The starting design is an 81-residue minibinder that lays its second and third helices, and the loop between them, against a mostly helical surface of its target, a HigA family addiction module antitoxin from Nostocales.

Target sequence, possibly one domain of the protein: MLDDLEINYHDFAKVLGVSHQTIQEIINGEKSITVDIAIRLGKALGNGPRLWLNLQQKVDVWDALQTHQEEYNKFMNLV

Starting binder sequence: SLYEYYKGILDELEKLLEKVKKGEFSSDEVKEIKKKAKKAIDEVLINYSNEVDDYDPSAKEPDLEITGMALRLSIEFKFVQ

Co-folded model of the target and the binder:
Amino acid sequence: MLDDLEINYHDFAKVLGVSHQTIQEIINGEKSITVDIAIRLGKALGNGPRLWLNLQQKVDVWDALQTHQEEYNKFMNLV
Amino acid sequence: SLYEYYKGILDELEKLLEKVKKGEFSSDEVKEIKKKAKKAIDEVLINYSNEVDDYDPSAKEPDLEITGMALRLSIEFKFVQ
């Protein structure tokens, strides 16, 4: 049963032309979804790249806000 | 919460996947289940990304979990027979 998930990751990674480890790291939240990976996912899963990029962008914005909040707060009147 | 709502949908899809793996459905039923599961997962991805507050730094971990579960289930449903 657990081995079935690993086989699916290997088969899916072959379809994408990426490593099995890349798929595992993305699923576990350990690796970001790049534009290249989002396009590959969107083609393989039939849902396009935008869904994957939108979710990754929200994570990236939150990361930046956590790291640079004081710097960004200096721009109050730009929006 | 938005997280709990969408997590709940994905949890129900995981239960359904387990039943398919146990052989509880016919081949024709599995084909229909795969189509419906894909649609549901895609809708979770669209709706969750549209509804999550971009300025909420405390929500990062829920987004990673939803994305990871959605990707895993998408792969699993694509390969299940």
């Amino acid at each position: 049963m657990l081995d079935d998930l690993e086989i699916n990751y290997h088969d899916f990674a072959k379809v994408l032309g990426v490593s099995h480890q890349t798929i595992q790291e993305i699923i576990n939240g350990e690796k970001s979804i790049t534009v290249d990976i989002a396009i590959r996912l969107g083609k393989a899963l039939g849902n396009g790249p935008r869904l994957w990029l939108n979710l990754q962008q929200k994570v990236d914005v939150w990361d930046a806000l956590q790291t640079h909040q004081e710097e960004y707060n200096k721009f109050m009147n730009l929006v | 919460s938005l997280y709990e709502y969408y997590k709940g949908i994905l949890d129900e899809l995981e239960k359904l996947l387990e039943k398919v793996k146990k052989g509880e459905f016919s081949s024709d039923e599995v084909k229909e289940i795969k189509k419906k599961a894909k649609k549901a997962i895609d809708e979770v991805l669209i709706n969750y990304s549209n509804e999550v507050d971009d300025y909420d730094p405390s929500a990062k971990e829920p987004d990673l979990e939803i994305t990871g579960m959605a990707l895993r289930l998408s792969i699993e449903f694509k390969f299940v027979q």

On binder helix 2, K38 and D42 hydrogen-bond to target G46 and N47, while L45 rests on target L51, W52 and L55. The binder loop runs past target K58, W62 and L65. Helix 3 stretches from target V59 and W62, across I27, to N8 and F12.

Every structure and outcome described here comes from computation, and no affinity has been measured. Each variant is made from, and compared with, the working design, meaning the best design up to that point.

## Variant 1: P57I+L71F

Both substitutions lie in binder helix 3, where P57 grazes target W62 and Q66, and L71 nestles against target I26, I27 and W52. Following P57I+L71F, the binder is predicted to bind far less tightly, and the starting design stays. No reliable pose emerges, so the new contacts are unknown. The ring may be too large for the leucine site, or losing proline may disturb the start of the helix; the two effects cannot be separated.

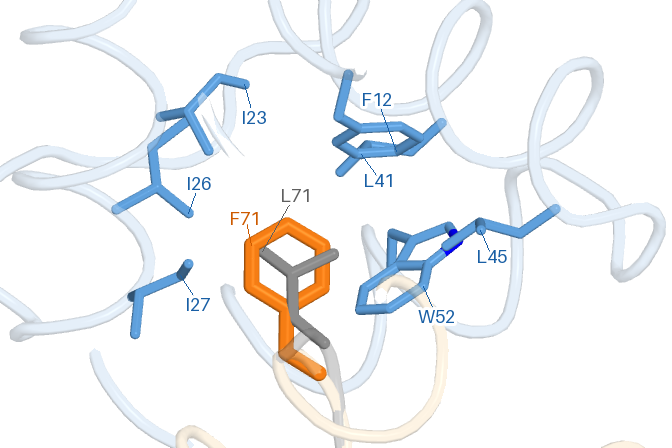
L71F is shown among target I26, I27, W52 and their neighbors, with the old side chain gray, the new one orange and target residues blue. Here and below, any dashes link polar atoms that lie close in one sampled model; the description keeps to bonds found in a majority of the models.

## Variant 2: G68F

Binder G68, midway along helix 3, only brushes target I27. Once G68F is made, the modelled interaction is severely undermined. The phenylalanine reaches target I27 and G29, but binder T67 loses target W52, binder L71 loses target I26, and a backbone hydrogen bond between binder V52 and target K58 disappears. Glycine probably permits a close approach that a ring obstructs.

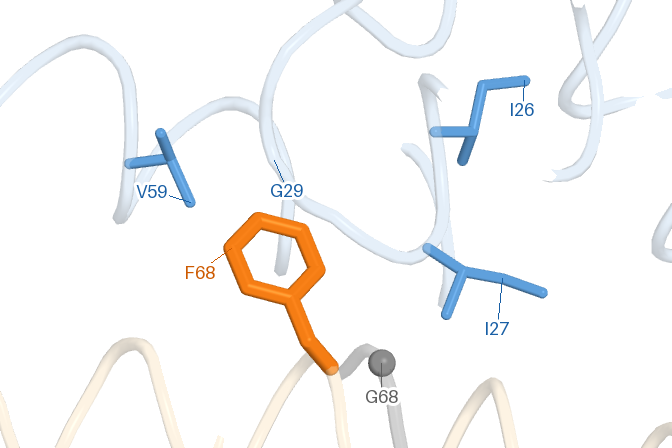
G68F is shown with target I26, I27, G29 and V59.

## Variant 3: D42F

Binder D42, in helix 2, lies against target N47 and hydrogen-bonds to it. In terms of predicted binding, D42F makes the binder inferior to the working design. The ring touches target N47 and L51 but cannot keep the hydrogen bond, and contacts elsewhere with target W52, L55 and K58 lapse. Added nonpolar surface seems a poor exchange for a small polar partner to the asparagine.

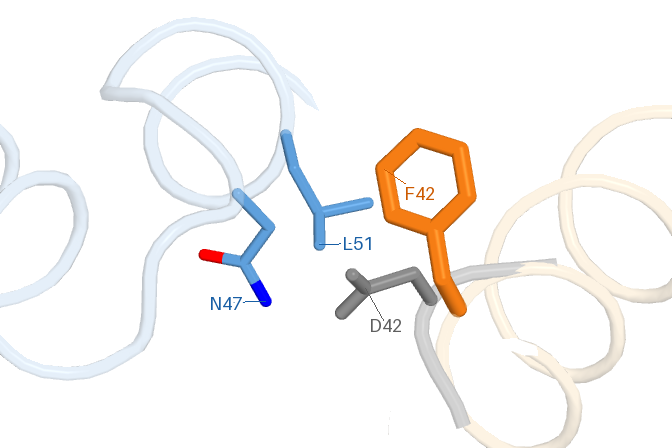
D42F is shown beside target N47 and L51.

## Variant 4: D42Q+F79K

This variant changes binder D42, the partner of target N47, together with F79, which meets target N8, D11 and F12 at the end of helix 3. The short version for D42Q+F79K is much worse predicted binding. Glutamine remains against N47 without the hydrogen bond, and lysine trades the ring's packing for a salt bridge to target D11. The missing hydrogen bond echoes D42F and may contribute, although neither substitution is tested alone.

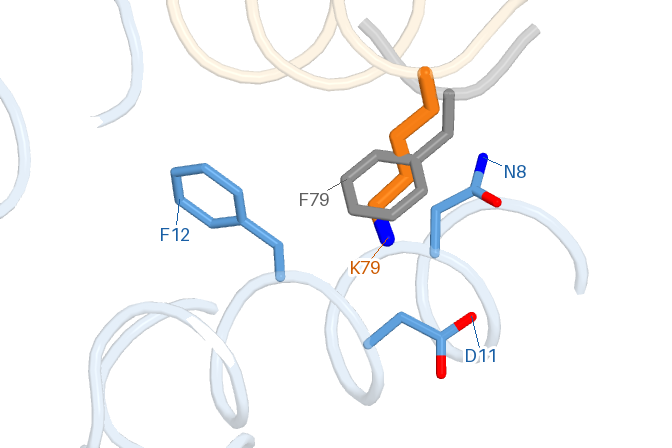
F79K is shown with target N8, D11 and F12.

## Variant 5: F79A

Here binder F79 changes alone, removing the ring that covers target N8, D11 and F12. When F79A is introduced, computed binding is left essentially unchanged, and the working design keeps its phenylalanine. Alanine retains only a glancing contact with N8. The ring evidently adds little, a reminder that touching several residues does not make a side chain essential.

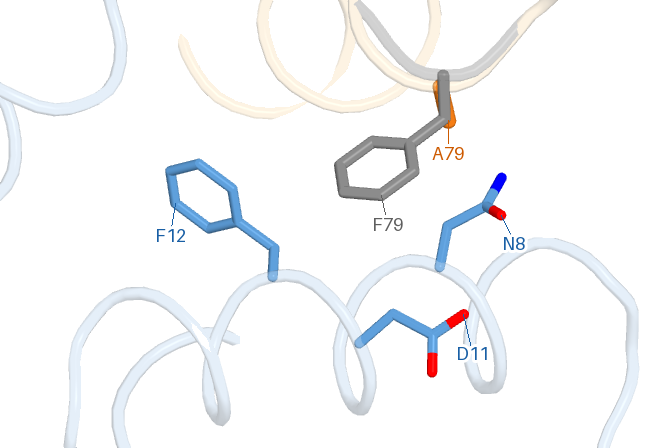
F79A is shown with target N8, D11 and F12.

## Variant 6: D54K

In the binder loop, D54 forms a salt bridge with target K58. The charge reversal D54K leaves the predicted hold on the target about as it was, and is not adopted. The lysine finds no lasting partner, and the backbone hydrogen bond between binder V52 and K58 also goes. Water may compete well for these polar groups, making their pairing worth little.

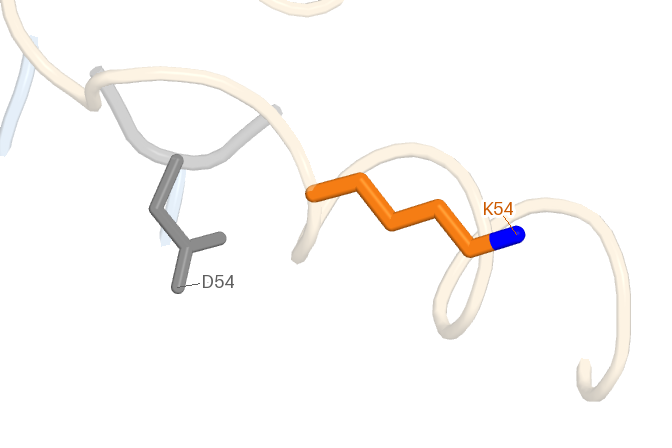
D54K is shown with the old binder laid onto the new pose and no target residue near enough to draw.

## Variant 7: G68E

Binder G68, with its faint contact to target I27, now receives an acidic side chain. Following G68E, the binder is expected to bind less tightly. Glutamate lies against target I27 and N28 and hydrogen-bonds to the backbone of G29, while other binder residues lose contacts with target L51, W52 and K58. As with phenylalanine, filling this space appears to buy local contacts at the expense of the overall fit.

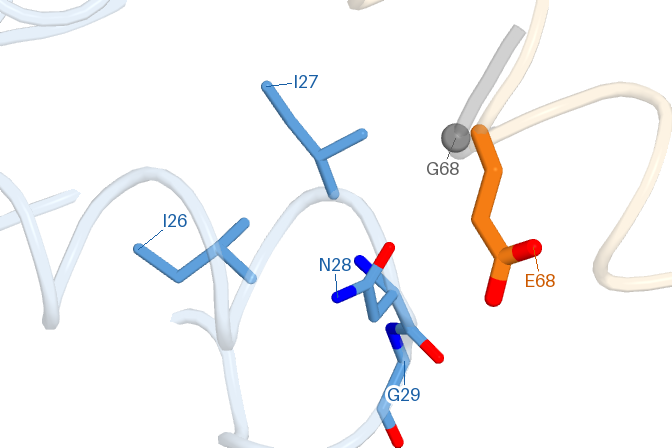
G68E is shown with target I26, I27, N28 and G29.

## Variant 8: A59G+R72K

In binder helix 3, A59 skims target W62, and R72 leans on target L5 and I27. Once A59G+R72K is made, the predicted interaction is strengthened, and this variant becomes the working design.

G59 still only skims W62, and K72 keeps I27 alone. The gains lie elsewhere: binder D42, S49 and V52 pick up target L51, N54 and L55, respectively, while binder I75 and F79 let go of target N8 and D11. Smaller side chains may allow the binder to settle differently, but neither substitution can be credited separately.

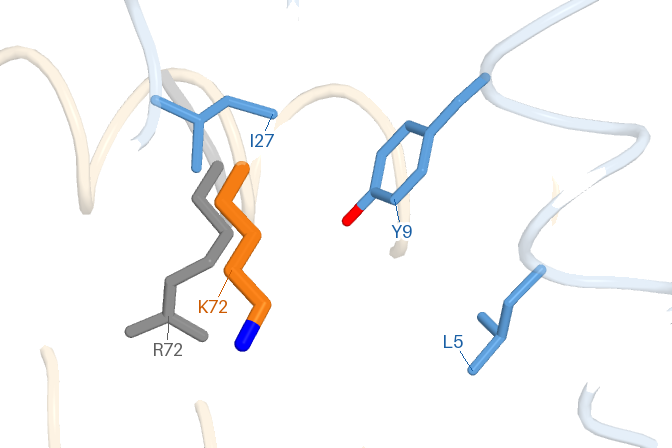
R72K is shown with target L5, Y9 and I27.

## Variant 9: S49M+V52W

Binder S49, in helix 2, touches target N54 and L55, and V52, in the following loop, touches target L55 and K58. Both make backbone hydrogen bonds with K58. In terms of modelled binding, S49M+V52W makes the binder far inferior to the working design. Methionine spreads over target L51, N54, L55 and K58, and tryptophan meets K58 and V59. However, binder D42 and I46 come away from L51, and binder Y48 from L55, suggesting that the added bulk displaces helix 2.

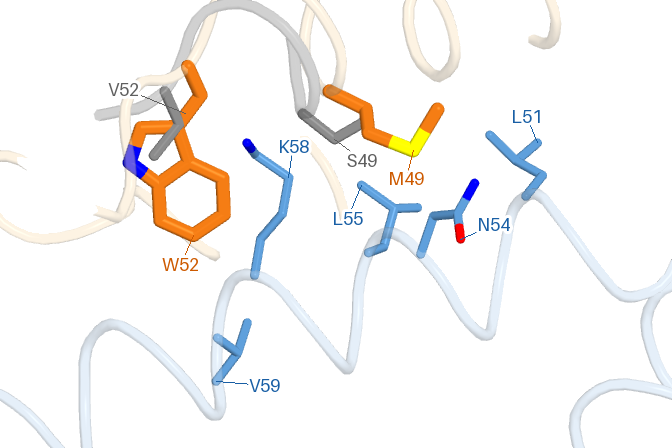
S49M+V52W is shown with target L51, N54, L55, K58 and V59.

## Variant 10: S49L

This substitution enlarges only binder S49, which sits against target N54 and L55. For S49L, the prediction in brief is much worse binding. Leucine keeps the serine's contacts and adds packing against target K58, yet binder D42, I46 and Y48 lose the same contacts as in the preceding variant. The repetition suggests that a long side chain at position 49 is enough to wedge helix 2 away.

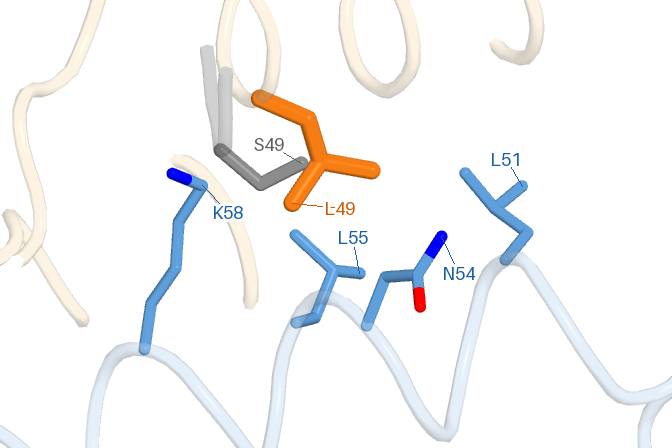
S49L is shown with target L51, N54, L55 and K58.

## Variant 11: L64Y

Binder L64, in helix 3, fits against target L55, Q56 and V59. When L64Y is introduced into the working design, predicted binding is weakened. Tyrosine keeps V59 and reaches target G29 but leaves L55 and Q56, and binder D42 and V52 lose target L51 and L55. A long, flat ring probably matches this surface less well than a branched aliphatic group.

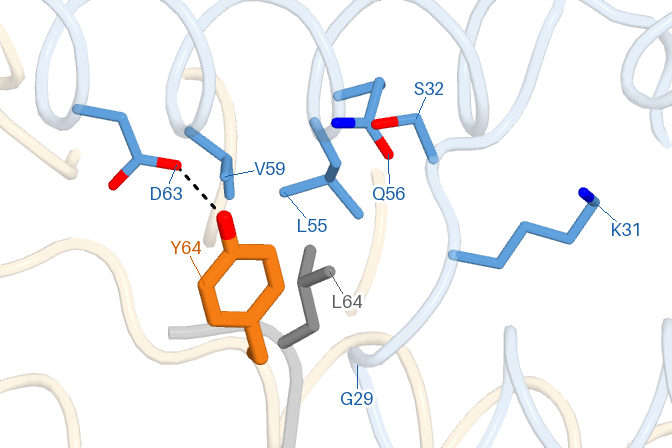
L64Y is shown with nearby target residues, including G29, L55, Q56 and V59.

## Variant 12: P62S

In the working design, P62 of helix 3 contacts target V59 and W62. P62S leaves the computed hold on the target much as it was, so proline stays. Serine makes no persistent contact, and binder S49 and V52 lose interactions with target K58. In return, binder L45, D54 and K60 engage target L55, K58 and V59, respectively, which may balance the losses.

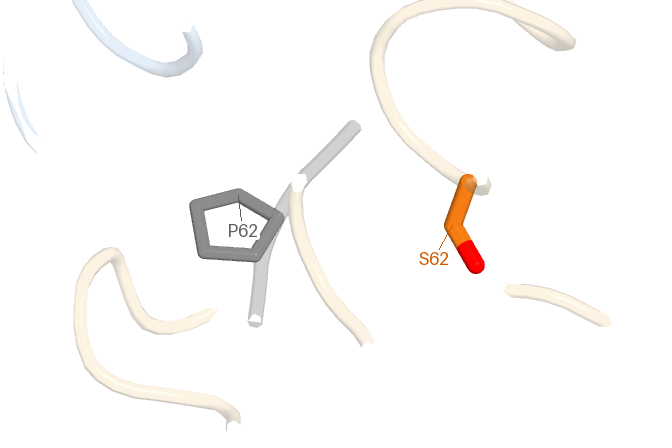
P62S is shown with the old binder superimposed on the new pose and no target residue within drawing range.

## Variant 13: D63F

Binder D63, in helix 3, is a charged residue just within reach of the nonpolar target residues L55 and V59. Following D63F, the binder is predicted to bind more tightly, and the substitution joins the working design.

The ring lies against target L55, K58, V59 and W62. Nearby, binder V52 gains contact with W62, binder D53 makes a backbone hydrogen bond to it, and binder D54 pairs with K58, although helix 2 gives up some packing. The likely reason for the gain is that phenylalanine covers a hydrophobic patch, including the hydrocarbon stem of the lysine, where a carboxylate would be costly to bury.

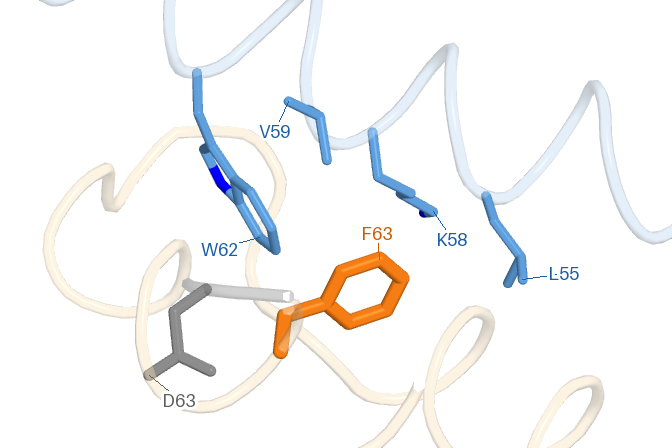
D63F is shown with target L55, K58, V59 and W62, with the old binder laid onto the new pose.

## Variant 14: L45F

Binder L45, in helix 2, rests on target L51 and W52. Once L45F is made, the modelled interaction is preserved at about the same strength, and leucine is retained. Phenylalanine keeps both contacts and adds target L55, while binder I75 loses target N8. The site appears to accept either hydrophobic residue without rewarding the larger.

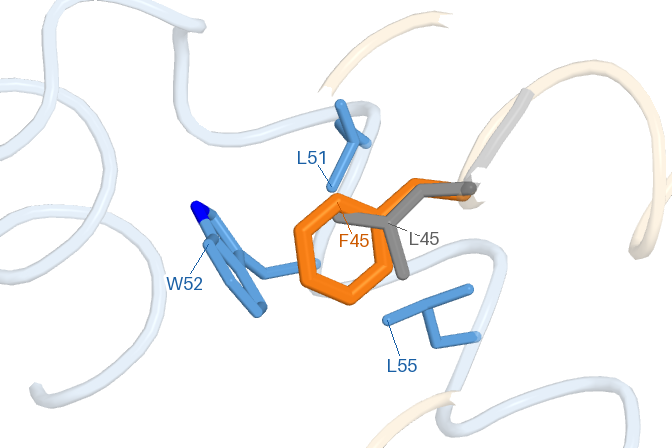
L45F is shown with target L51, W52 and L55.

## Variant 15: F79Y

Binder F79, against target N8, D11 and F12, acquires a hydroxyl group. In terms of expected binding, F79Y puts the binder on par with the working design, which stays unchanged. Tyrosine touches the same residues, and binder K72 and K78 gain target Y9 and F12. Together with F79A, this points to a tolerant position.

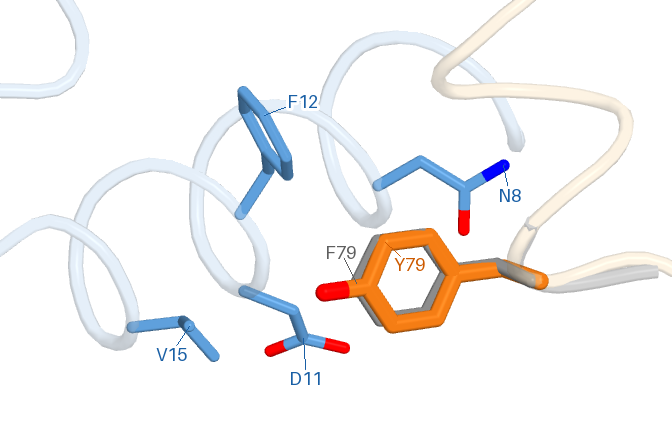
F79Y is shown with target N8, D11, F12 and V15.

## Variant 16: K38R+Y55F

Binder K38, in helix 2, hydrogen-bonds to the backbone of target G46, and binder Y55, in the loop, leans on target L65. The short version for K38R+Y55F is no real change in predicted binding, and neither substitution is kept. Arginine loses the bond and merely grazes target L45 and N47, phenylalanine stays on L65, and binder D42 regains target L51. Both the lysine's hydrogen bond and the tyrosine hydroxyl seem dispensable, though opposing effects could cancel.

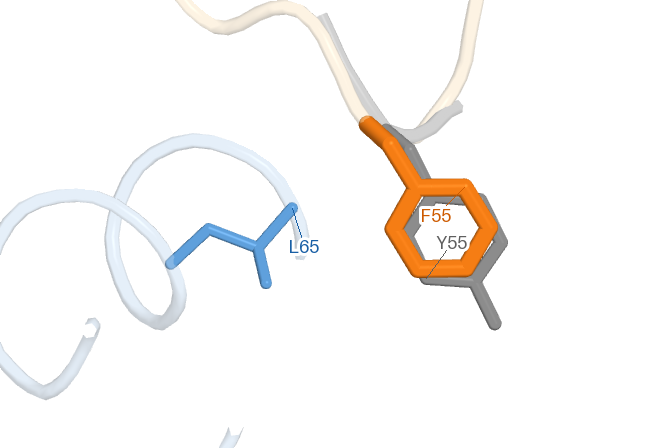
Y55F is shown beside target L65.

## Variant 17: Y3F+S49V

Binder Y3, in helix 1, has no regular contact with the target, and S49 now makes only its backbone hydrogen bond with target K58. When Y3F+S49V is introduced, predicted binding is essentially unchanged, and the pair is not carried forward. F3 remains out of contact, while valine keeps the bond and touches target L55 and K58. Compact valine may fit where leucine and methionine do not, although the working design has since gained D63F.

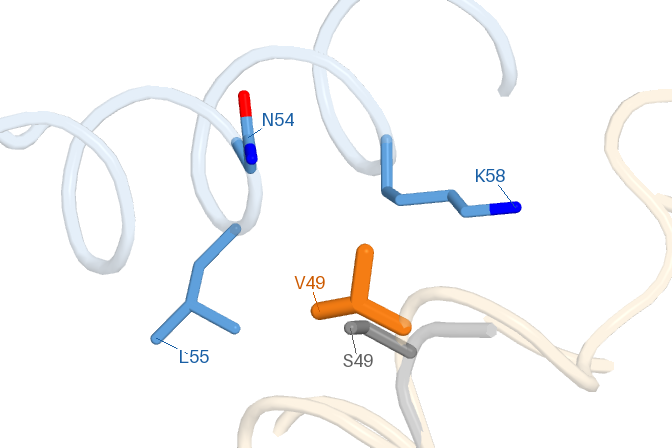
S49V is shown with target N54, L55 and K58.

## Variant 18: E76M

Binder E76, in helix 3, lies on target L5 and hydrogen-bonds to target N8. E76M leaves the modelled hold on the target about as it was, and glutamate stays. Methionine preserves the L5 contact without the hydrogen bond, which suggests that the bond brings little net benefit.

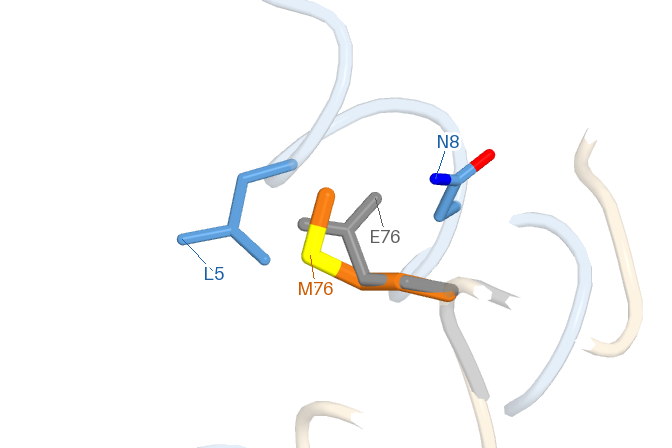
E76M is shown with target L5 and N8.

## Variant 19: D56T+E76M

The same substitution at binder E76, beside target L5 and N8, is paired with one at loop residue D56, which makes a backbone hydrogen bond with target W62. Following D56T+E76M, the binder is expected to bind about as tightly as the working design, which is retained. Threonine keeps the bond, plausibly because it needs no particular side chain, and methionine again touches L5. Binder K21 gains a salt bridge to target D4, while binder P57 loses W62.

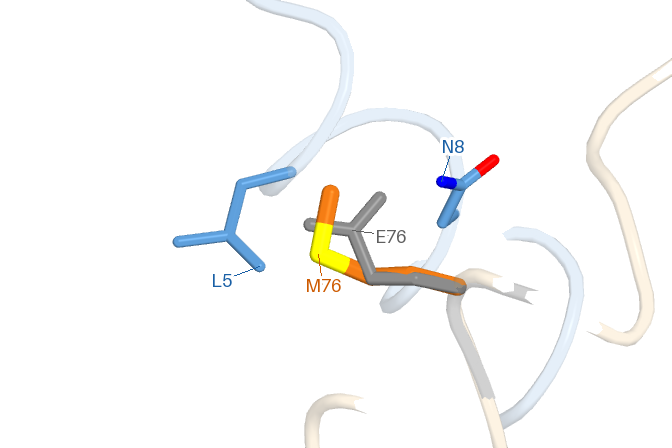
E76M, as part of D56T+E76M, is shown with target L5 and N8.

## The resulting design

The best design overall carries A59G+D63F+R72K. It is predicted to bind far better than the starting design, and its interface is modelled with confidence.

Final binder sequence: SLYEYYKGILDELEKLLEKVKKGEFSSDEVKEIKKKAKKAIDEVLINYSNEVDDYDPSGKEPFLEITGMALKLSIEFKFVQ

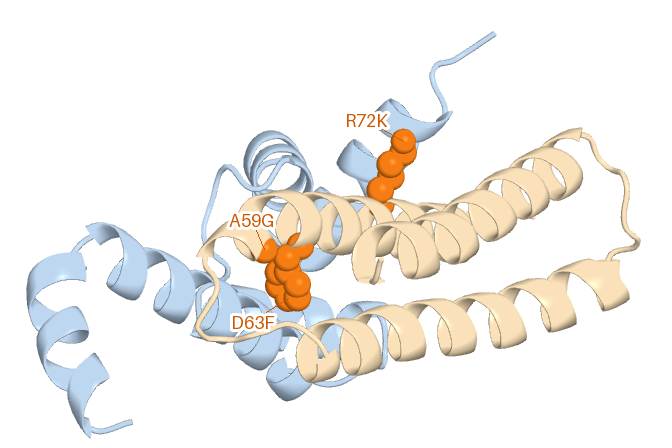
The whole final complex is shown with the target pale blue, the binder pale orange and the side chains that differ from the start as orange spheres.

The predictions favor a binder that covers the target's nonpolar surface along L51, W52, L55, V59 and W62. Phenylalanine at binder position 63 is the one gain traceable to a single substitution. Around it, binder L45, I46, L64, T67 and L71 supply the central packing, with leucine preferred over tyrosine at 64 and either leucine or phenylalanine accepted at 45. Aspartate is favored at binder position 42, probably for its hydrogen bond to target N47, and binder G59 and K72 are supported as a pair.

Binder positions 54, 62, 76 and 79 each tolerate a substitution that removes contacts, so they appear less demanding. What the predictions most consistently disfavor is bulk where the helices already approach closely: binder position 68 is best left as glycine, and position 49 as serine or a compact residue such as valine. On this target, a larger side chain appears to help where it fills an underused hydrophobic patch, and to hurt where it pushes its neighbors off their partners without enough in return.